Mutating a minibinder against a Helicobacter YlxR domain-containing protein

The target was a YlxR domain-containing protein from Helicobacter, possibly a single domain of it. Its site spanned strands, loops and parts of helices, with many arginines and lysines among a few nonpolar side chains.

Target sequence: MKQPKQMRMCVKCRKRFYQKELLRLQSNGYSVCQFSGRGRSFYVCEECLGQPKTLQVIIKMNKLKPSEHHASTLKEIWNLWKK

Starting minibinder, 94 residues: QNLYNKYLSELDEDARDLLNNLDLMLDMQKDEIKSGKFSKEEIRGAKNIRDMVKEMPELKYSKEFKRLVKEIRKIAGPEIKSIYEEIWNLLQSQ

Predicted starting complex, target first:
């Protein structure tokens, strides 16, 4: 029987957090995006979102082509999440 | 193949997330796992995975999860290897 509160691991720091404490992300194969409600997703804590290596981890784990747009895309998603 | 995809989609959300984390770790950190020079984060991750496996006994029925643990055990350096041996034993104990 699962607990009502779900714990997830940040892909960068590997600490466990409550799901609500994490930004939930997805890949569509060419960029990072907000979780759409279906499919594979991953989680990143706010501390790690502020670290440059986190974007590198996201790009590598999702096999994304390098692009200068990835950083601004992630920042925009982060800003929306904190509103 | 459709049966395979259906089986994976029927795993509990927590178990699917953990499987995804192992798959990603193996893909992106194979050289670090092999070298035995693990960061604090990687050691923490391995210990957290062990704890999560204890919380999700259904994982012993996932052939894909067992395969991922087995691959990591095979290539892991000493510090991580003992943790993944413990995880493997948990998956086999039932």
């Amino acid at each position: 029987m699962k607990q009502p509160k779900q714990m997830r691991m940040c892909v960068k720091c590997r600490k466990r957090f409550y799901q609500k404490e994490l930004l939930r992300l997805q890949s569509n194969g060419y960029s990072v995006c907000q979780f759409s409600g279906r499919g594979r997703s991953f989680y990143v804590c706010e501390e790690c979102l502020g670290q440059p290596k986190t974007l590198q981890v996201i790009i590598k784990m999702n096999k994304l082509k390098p692009s200068e747009h990835h950083a601004s895309t992630l920042k925009e998603i982060w800003n929306l999440w904190k509103k | 193949q459709n049966l395979y995809n259906k089986y994976l989609s029927e795993l509990d959300e927590d178990a699917r997330d953990l499987l995804n984390n192992l798959d990603l770790m193996l893909d992106m950190q194979k050289d670090e796992i092999k070298s035995g020079k693990f960061s604090k984060e990687e050691i923490r991750g391995a210990k957290n995975i062990r704890d999560m496996v204890k919380e999700m006994p259904e994982l012993k029925y996932s052939k894909e999860f067992k395969r991922l643990v087995k691959e990591i055990r095979k290539i892991a350096g000493p510090e991580i290897k003992s943790i993944y041996e413990e995880i493997w034993n948990l998956l086999q104990s039932q």

Every structure and binding outcome described here was computed, and none was measured.

Each candidate was built from the running best, initially the starting design, and compared with it. Mutations were carried forward only where stated. Mutated residues always belong to the binder, and the partners they touch to the target.

The first candidate combined Met28Asp and Arg44Glu. Met28, in helix 1, lay against target Val57 and Lys60, while Arg44, in helix 2, hydrogen-bonded to the Cys13 backbone and touched Arg14 and Lys15. The interaction with the target was predicted to suffer. Asp28 formed a salt bridge with Lys60, but Glu44 had no lasting partner, suggesting that a new charge pair could not repay the lost packing and backbone bond.

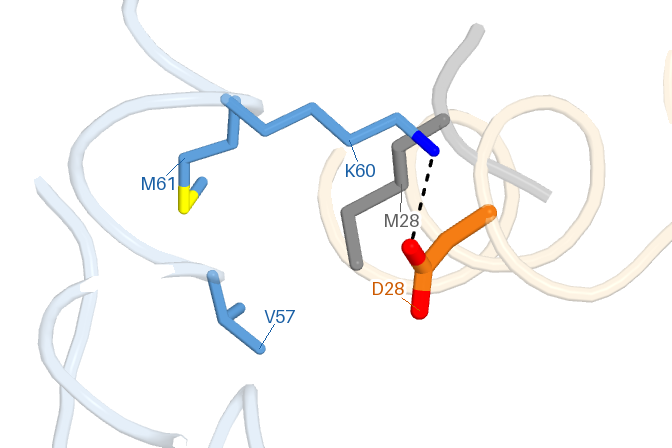
Met28Asp is shown near target Val57, Lys60 and Met61, with the old side chain gray, the new one orange and target residues blue. These views use one predicted model apiece and draw its polar contacts as dashes; the text counts only contacts that most of the models share.

Asn20Tyr and Asn48Glu replaced a helix 1 asparagine hydrogen-bonded to target Arg40 and a helix 2 asparagine that bonded to the Arg14 backbone and touched Arg16. The variant was modelled as a severely compromised binder. No reliable pose emerged. Tyrosine may have been too bulky, and glutamate cannot donate a hydrogen bond as an amide can.

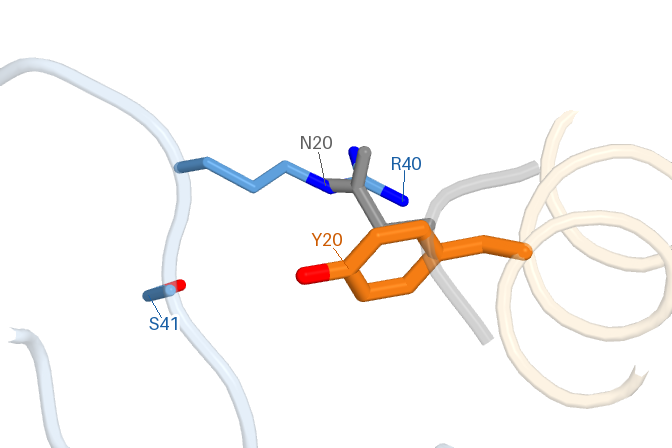
Asn20Tyr is shown with target Arg40 and Ser41.

Met52Gln changed a helix 2 residue resting on target Arg16, and Met56Gln a loop residue with no steady partner. Given this pair, the model expected greatly diminished binding. Neither glutamine held a contact. Methionine probably suited the hydrocarbon stem of arginine better than a polar amide did.

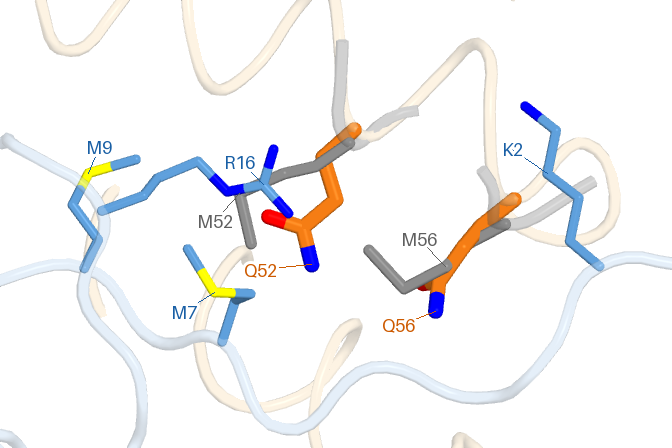
Met52Gln and Met56Gln appear with target Lys2, Met7, Met9 and Arg16.

Glu41Asp and Arg44Gln altered two helix 2 residues that met target Cys13, through packing and a backbone hydrogen bond respectively. The predicted interaction suffered. Neither replacement kept a steady contact, perhaps because both were too short.

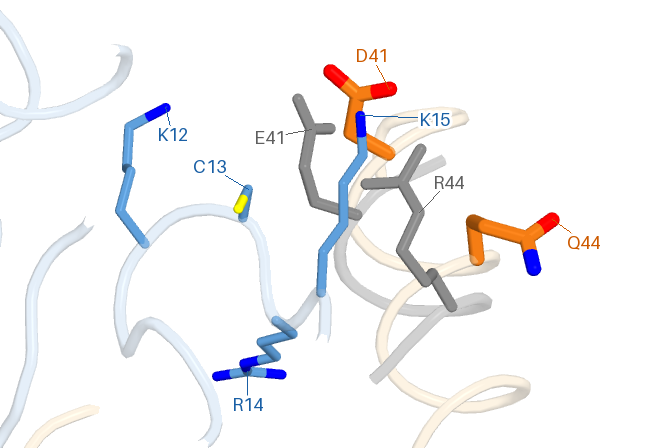
Arg44Gln and Glu41Asp appear with target Lys12, Cys13, Arg14 and Lys15.

Leu24Val shortened a helix 1 side chain touching target Met61, while Asn48Asp replaced the amide bonded to the Arg14 backbone. This variant behaved in the model as a far poorer binder and could not be placed reliably. Aspartate keeps asparagine's shape but loses its hydrogen-bond donor, a plausible cause, although valine may have contributed.

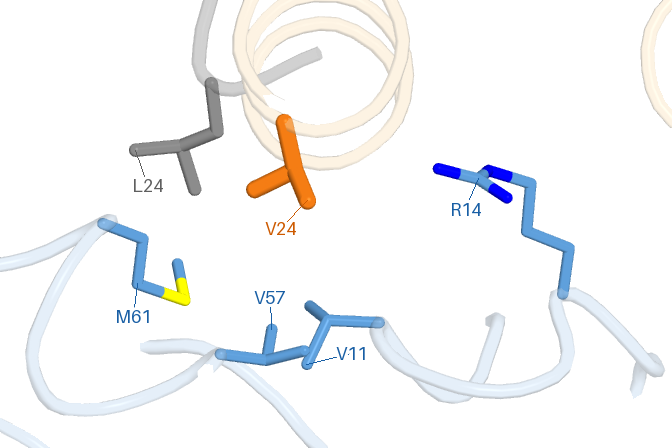
Leu24Val is shown with target Val11, Arg14, Val57 and Met61.

Asp12Asn and Glu13Lys came next, in helix 1. Asp12 had no regular partner, whereas Glu13 formed salt bridges with target Arg8 and Arg24. With these mutations, much weaker binding was expected. The pose was uncertain, but a lysine facing those arginines would probably be repelled.

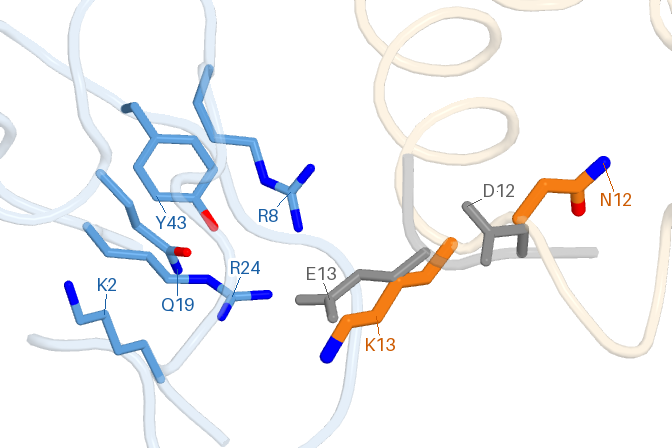
Glu13Lys and Asp12Asn appear with target Lys2, Arg8, Gln19, Arg24 and Tyr43.

Glu13Gln and Arg44Gln neutralized that same glutamate and the arginine bonded to target Cys13. The computed interaction suffered badly, leaving no dependable pose. Arg44Gln had done less harm alongside Glu41Asp, which hinted that the charge at binder position 13 mattered here.

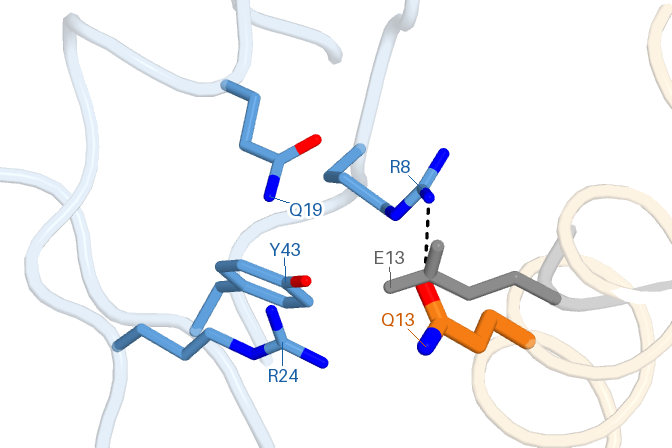
Glu13Gln is shown with target Arg8, Gln19, Arg24 and Tyr43.

Asp23Tyr replaced a helix 1 acid paired with target Arg40, and Asn48Lys the asparagine beside Arg14 and Arg16. The variant was predicted to be a much weaker binder. Its placement was unresolved, though removing an acid and adding a base plausibly suited this positive surface poorly.

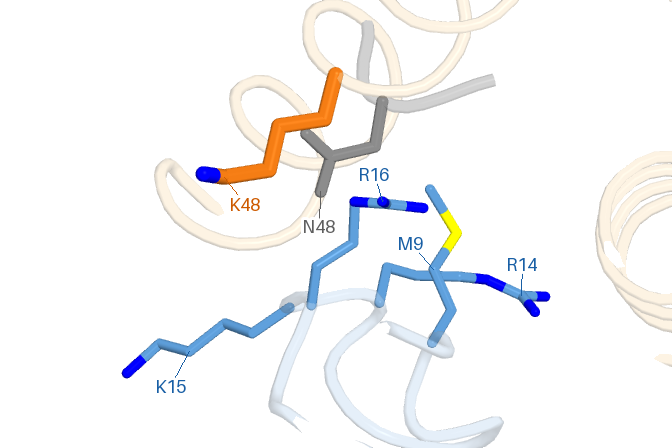
Asn48Lys is shown with target Met9, Arg14, Lys15 and Arg16.

Leu24Thr changed the leucine against target Met61, and Leu59Tyr a loop residue without steady contact. Given these mutations, the model expected improved binding, and the candidate became the running best. Thr24 still touched Met61 and added a hydrogen bond to Arg14, while binder Asp31 and Glu42 gained salt bridges to Lys60 and Arg14 respectively. The hydroxyl, which valine lacks, may have helped. Tyr59 found no partner, but an indirect effect remained possible.

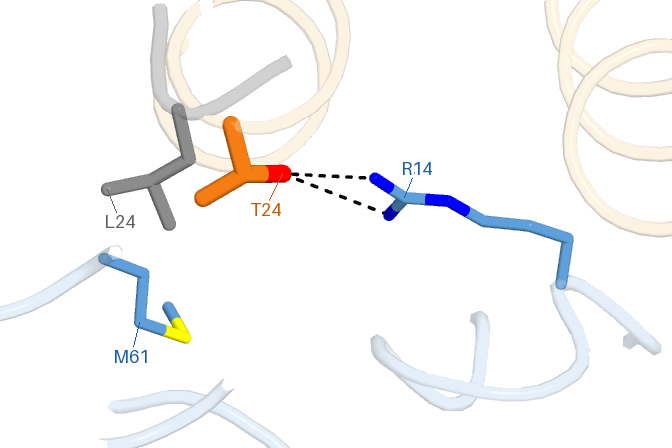
Leu24Thr is shown with target Arg14 and Met61.

Asp23Ile and Asp27Glu followed in helix 1, where Asp23 now lacked a stable partner and Asp27 paired with target Lys63. The interaction was predicted to benefit, and both mutations were kept. The pose shifted, with Glu27 bridging to Arg40 and Ile23 just grazing it. Binder Asp17 gained bonds to Arg24 and Ser41, while binder Glu13 lost its bridge to Arg24. The longer acid may have favored this new seating.

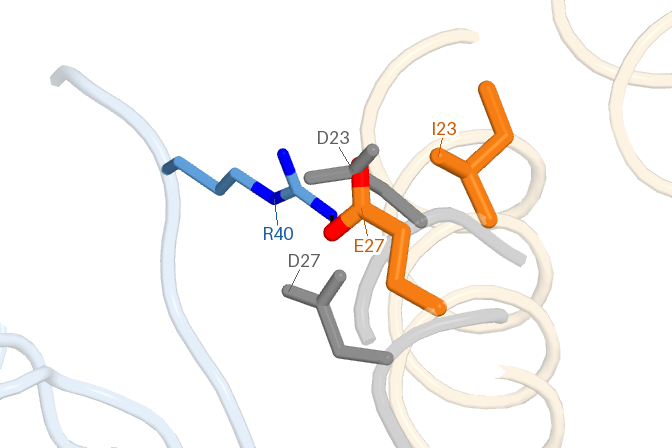
Asp27Glu and Asp23Ile appear with target Arg40, with the old binder laid onto the new pose.

Asn21Glu and Met28Glu added acids to helix 1. Asn21 had touched target Arg8 and bonded to the Met9 backbone, and Met28 now rested on Val11 and Met61. The variant was modelled as a badly compromised binder. Neither glutamate held a contact, and binder Asp17 lost its bond to Ser41. Complementary overall charge apparently could not replace local fit.

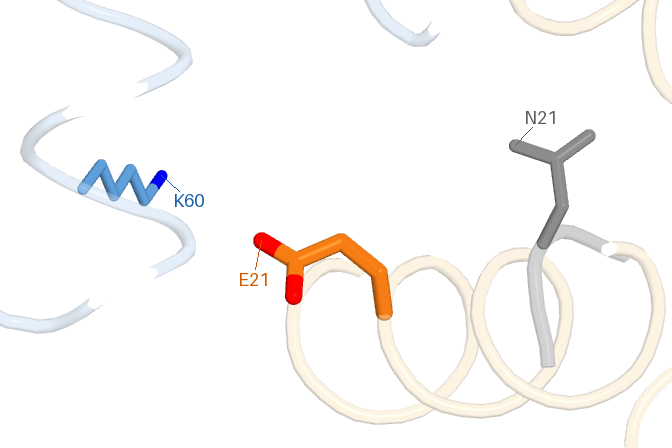
Asn21Glu appears with target Lys60, with the old binder laid onto the new pose.

Arg44Glu and Asn48Trp replaced the residues bonded to the target backbone at Cys13 and Arg14. Here the model expected sharply diminished binding. Glu44 disengaged, and Trp48 lay against Arg8, Met9 and Arg16 without the hydrogen bond. Extra bulk seemed a poor substitute for those backbone bonds.

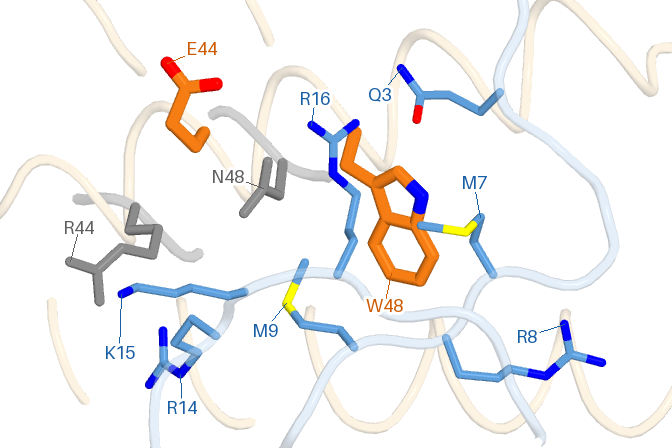
Asn48Trp and Arg44Glu appear with target residues including Arg8, Met9, Arg14, Lys15 and Arg16.

Thr24Arg changed a threonine now hydrogen-bonded to target Arg40, and Asn48Ser shortened the residue touching Met9, Arg14 and Arg16. The predicted interaction suffered heavily, with no trustworthy pose. The new arginine may have repelled Arg40, and serine may have fallen short of the target backbone.

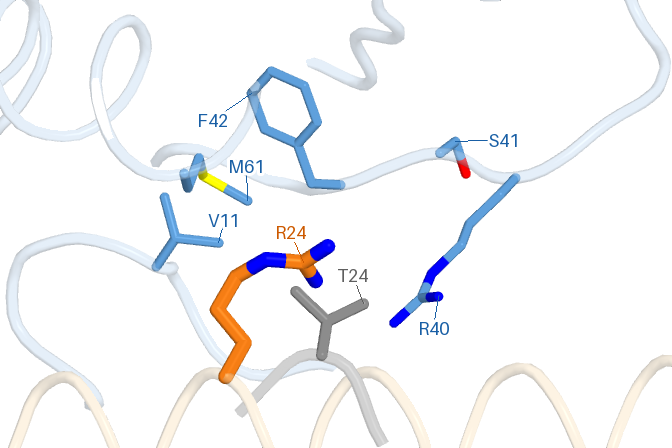
Thr24Arg, laid onto the earlier pose, appears with target Val11, Arg40, Ser41, Phe42 and Met61.

Glu32Phe replaced a helix 1 acid paired with target Arg14, and Ile49Arg a helix 2 residue against Met9. The variant behaved computationally as a far weaker binder. Its pose was unsettled, but losing a salt bridge and putting charge on a nonpolar contact were both plausible costs.

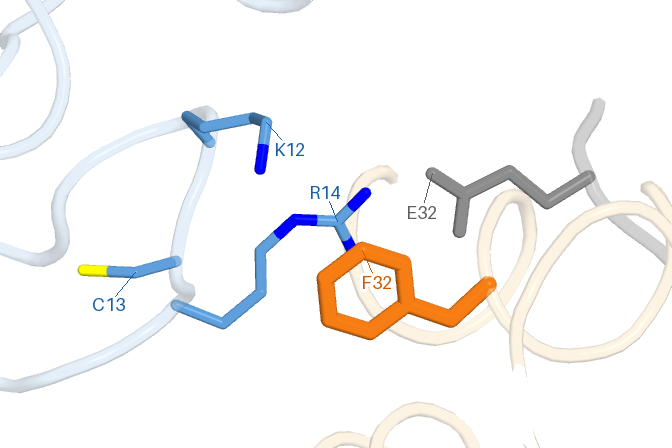
Glu32Phe, laid onto the earlier pose, appears with target Lys12, Cys13 and Arg14.

Asp14Glu and Glu32Leu both lay in helix 1. Asp14 held target Arg8 by a salt bridge and a backbone hydrogen bond, while Glu32 paired with Arg14. Given these mutations, greatly reduced binding was expected. No dependable structure explained why, though this candidate and the previous one both removed the acid at position 32.

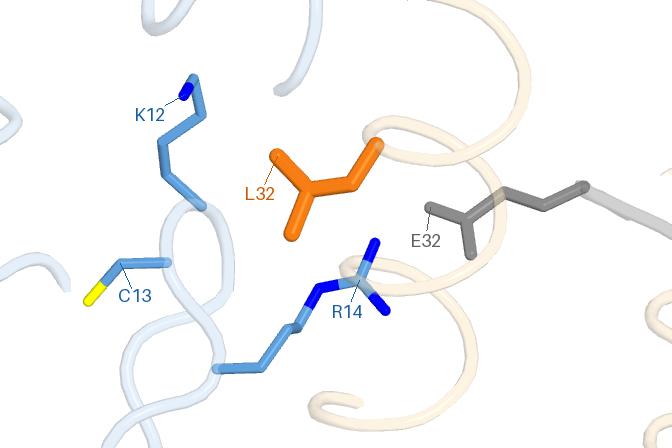
Glu32Leu, laid onto the earlier pose, appears with target Lys12, Cys13 and Arg14.

Leu22Met, in helix 1, and Glu42Ser, in helix 2, changed residues that only brushed target Met9 and Arg14 respectively. The modelled interaction benefited, making this the running best. Met22 had no steady partner, Ser42 still grazed Arg14, and binder Met28 gained packing against that arginine. These small differences did not clearly explain the gain.

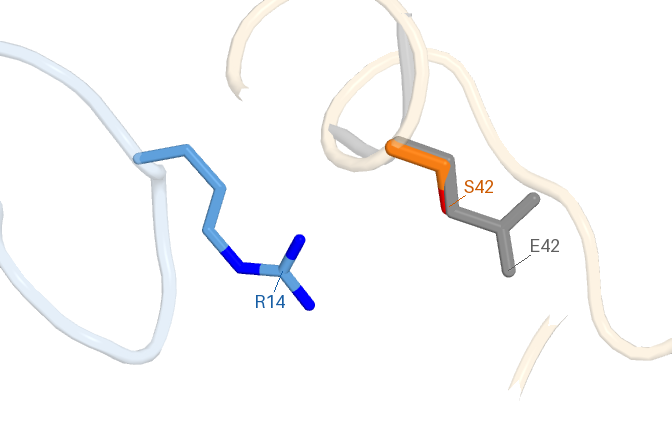
Glu42Ser is shown with target Arg14.

Asn21Gln and Arg44Glu altered the residues bonded to the target backbone at Met9 and Cys13. The variant was predicted to be a compromised binder. Gln21 kept its bond and touched Arg8, Met9 and Tyr43, whereas Glu44 stayed against Arg14 and Lys15 without bonding to Cys13. That loss was a likely cause, although position 44 was never mutated alone.

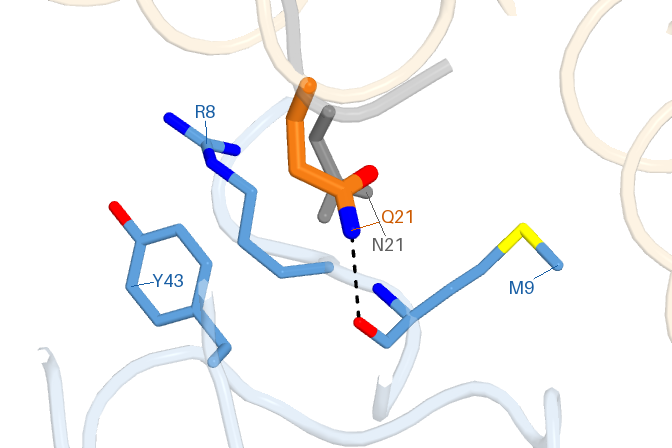
Asn21Gln is shown with target Arg8, Met9 and Tyr43.

Met28Phe enlarged a residue lying on target Val11 and Arg14, while Glu55Asp shortened a helix 2 acid that touched Pro4 and paired with Arg16. With this pair, the model expected diminished binding. Phe28 additionally reached Val57 and Met61, but Asp55 touched only Lys2, and binder Ile49 lost contact with Met9. The missing salt bridge and disturbed packing may have outweighed the ring's new contacts.

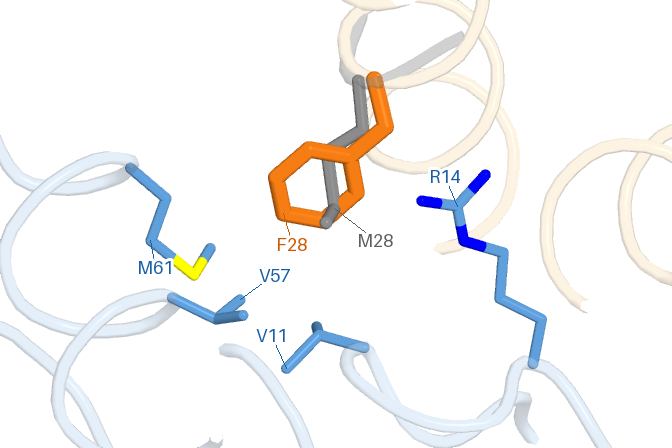
Met28Phe is shown with target Val11, Arg14, Val57 and Met61.

Asp17Val and Glu27Asn removed two helix 1 acids. Asp17 had bridged to target Arg8 and Arg24 and hydrogen-bonded to Ser41 and Tyr43, while Glu27 paired with Arg40. The interaction was predicted to suffer greatly. Val17 merely skimmed its neighbors, Asn27 had no lasting partner, and binder Thr24 lost its bond to Arg40. The carboxylates had probably organized these polar networks.

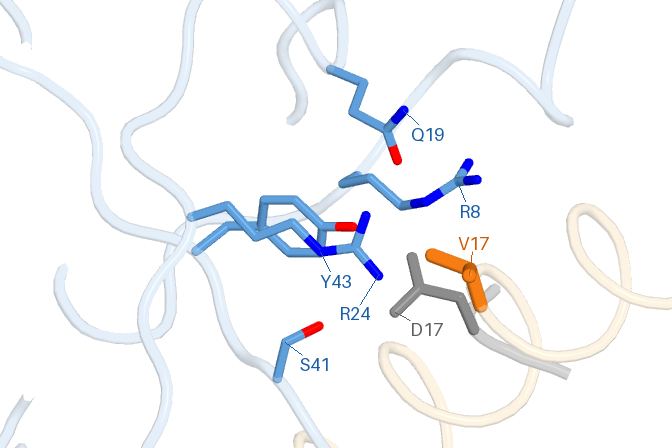
Asp17Val is shown with target Arg8, Gln19, Arg24, Ser41 and Tyr43.

The best design overall carried Leu22Met, Asp23Ile, Leu24Thr, Asp27Glu, Glu42Ser and Leu59Tyr. It was predicted to bind far better than the start, with a confidently modelled interface.

Final sequence: QNLYNKYLSELDEDARDLLNNMITMLEMQKDEIKSGKFSKESIRGAKNIRDMVKEMPEYKYSKEFKRLVKEIRKIAGPEIKSIYEEIWNLLQSQ

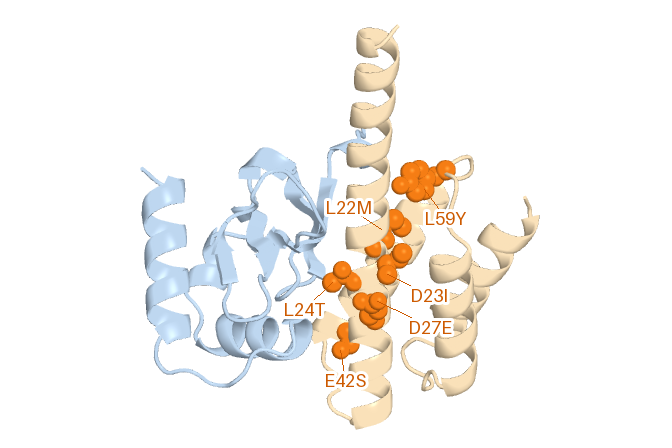
The final complex has the target in pale blue and the binder in pale orange, with side chains that differ from the start as orange spheres.

Against this target, the predictions favored binder acids placed to reach particular arginines: Asp14 for Arg8, Asp17 for Arg8 and Arg24, Glu27 for Arg40, Glu32 for Arg14 and Glu55 for Arg16. They also favored side chains that hydrogen-bonded to the target backbone, namely Asn21, Arg44 and Asn48, and a small hydroxyl-bearing residue at position 24. Nonpolar binder residues completed the fit, with Met25, Met28, Ile49 and Met52 covering target Met9, Val11 and nearby arginines.

Because mutations came in pairs, each position's role remained an inference. Within that limit, the predictions argued against removing or shortening engaged acids, adding positive charge opposite the target's arginines, making the packing residues polar, or trading a backbone hydrogen bond for bulk or charge.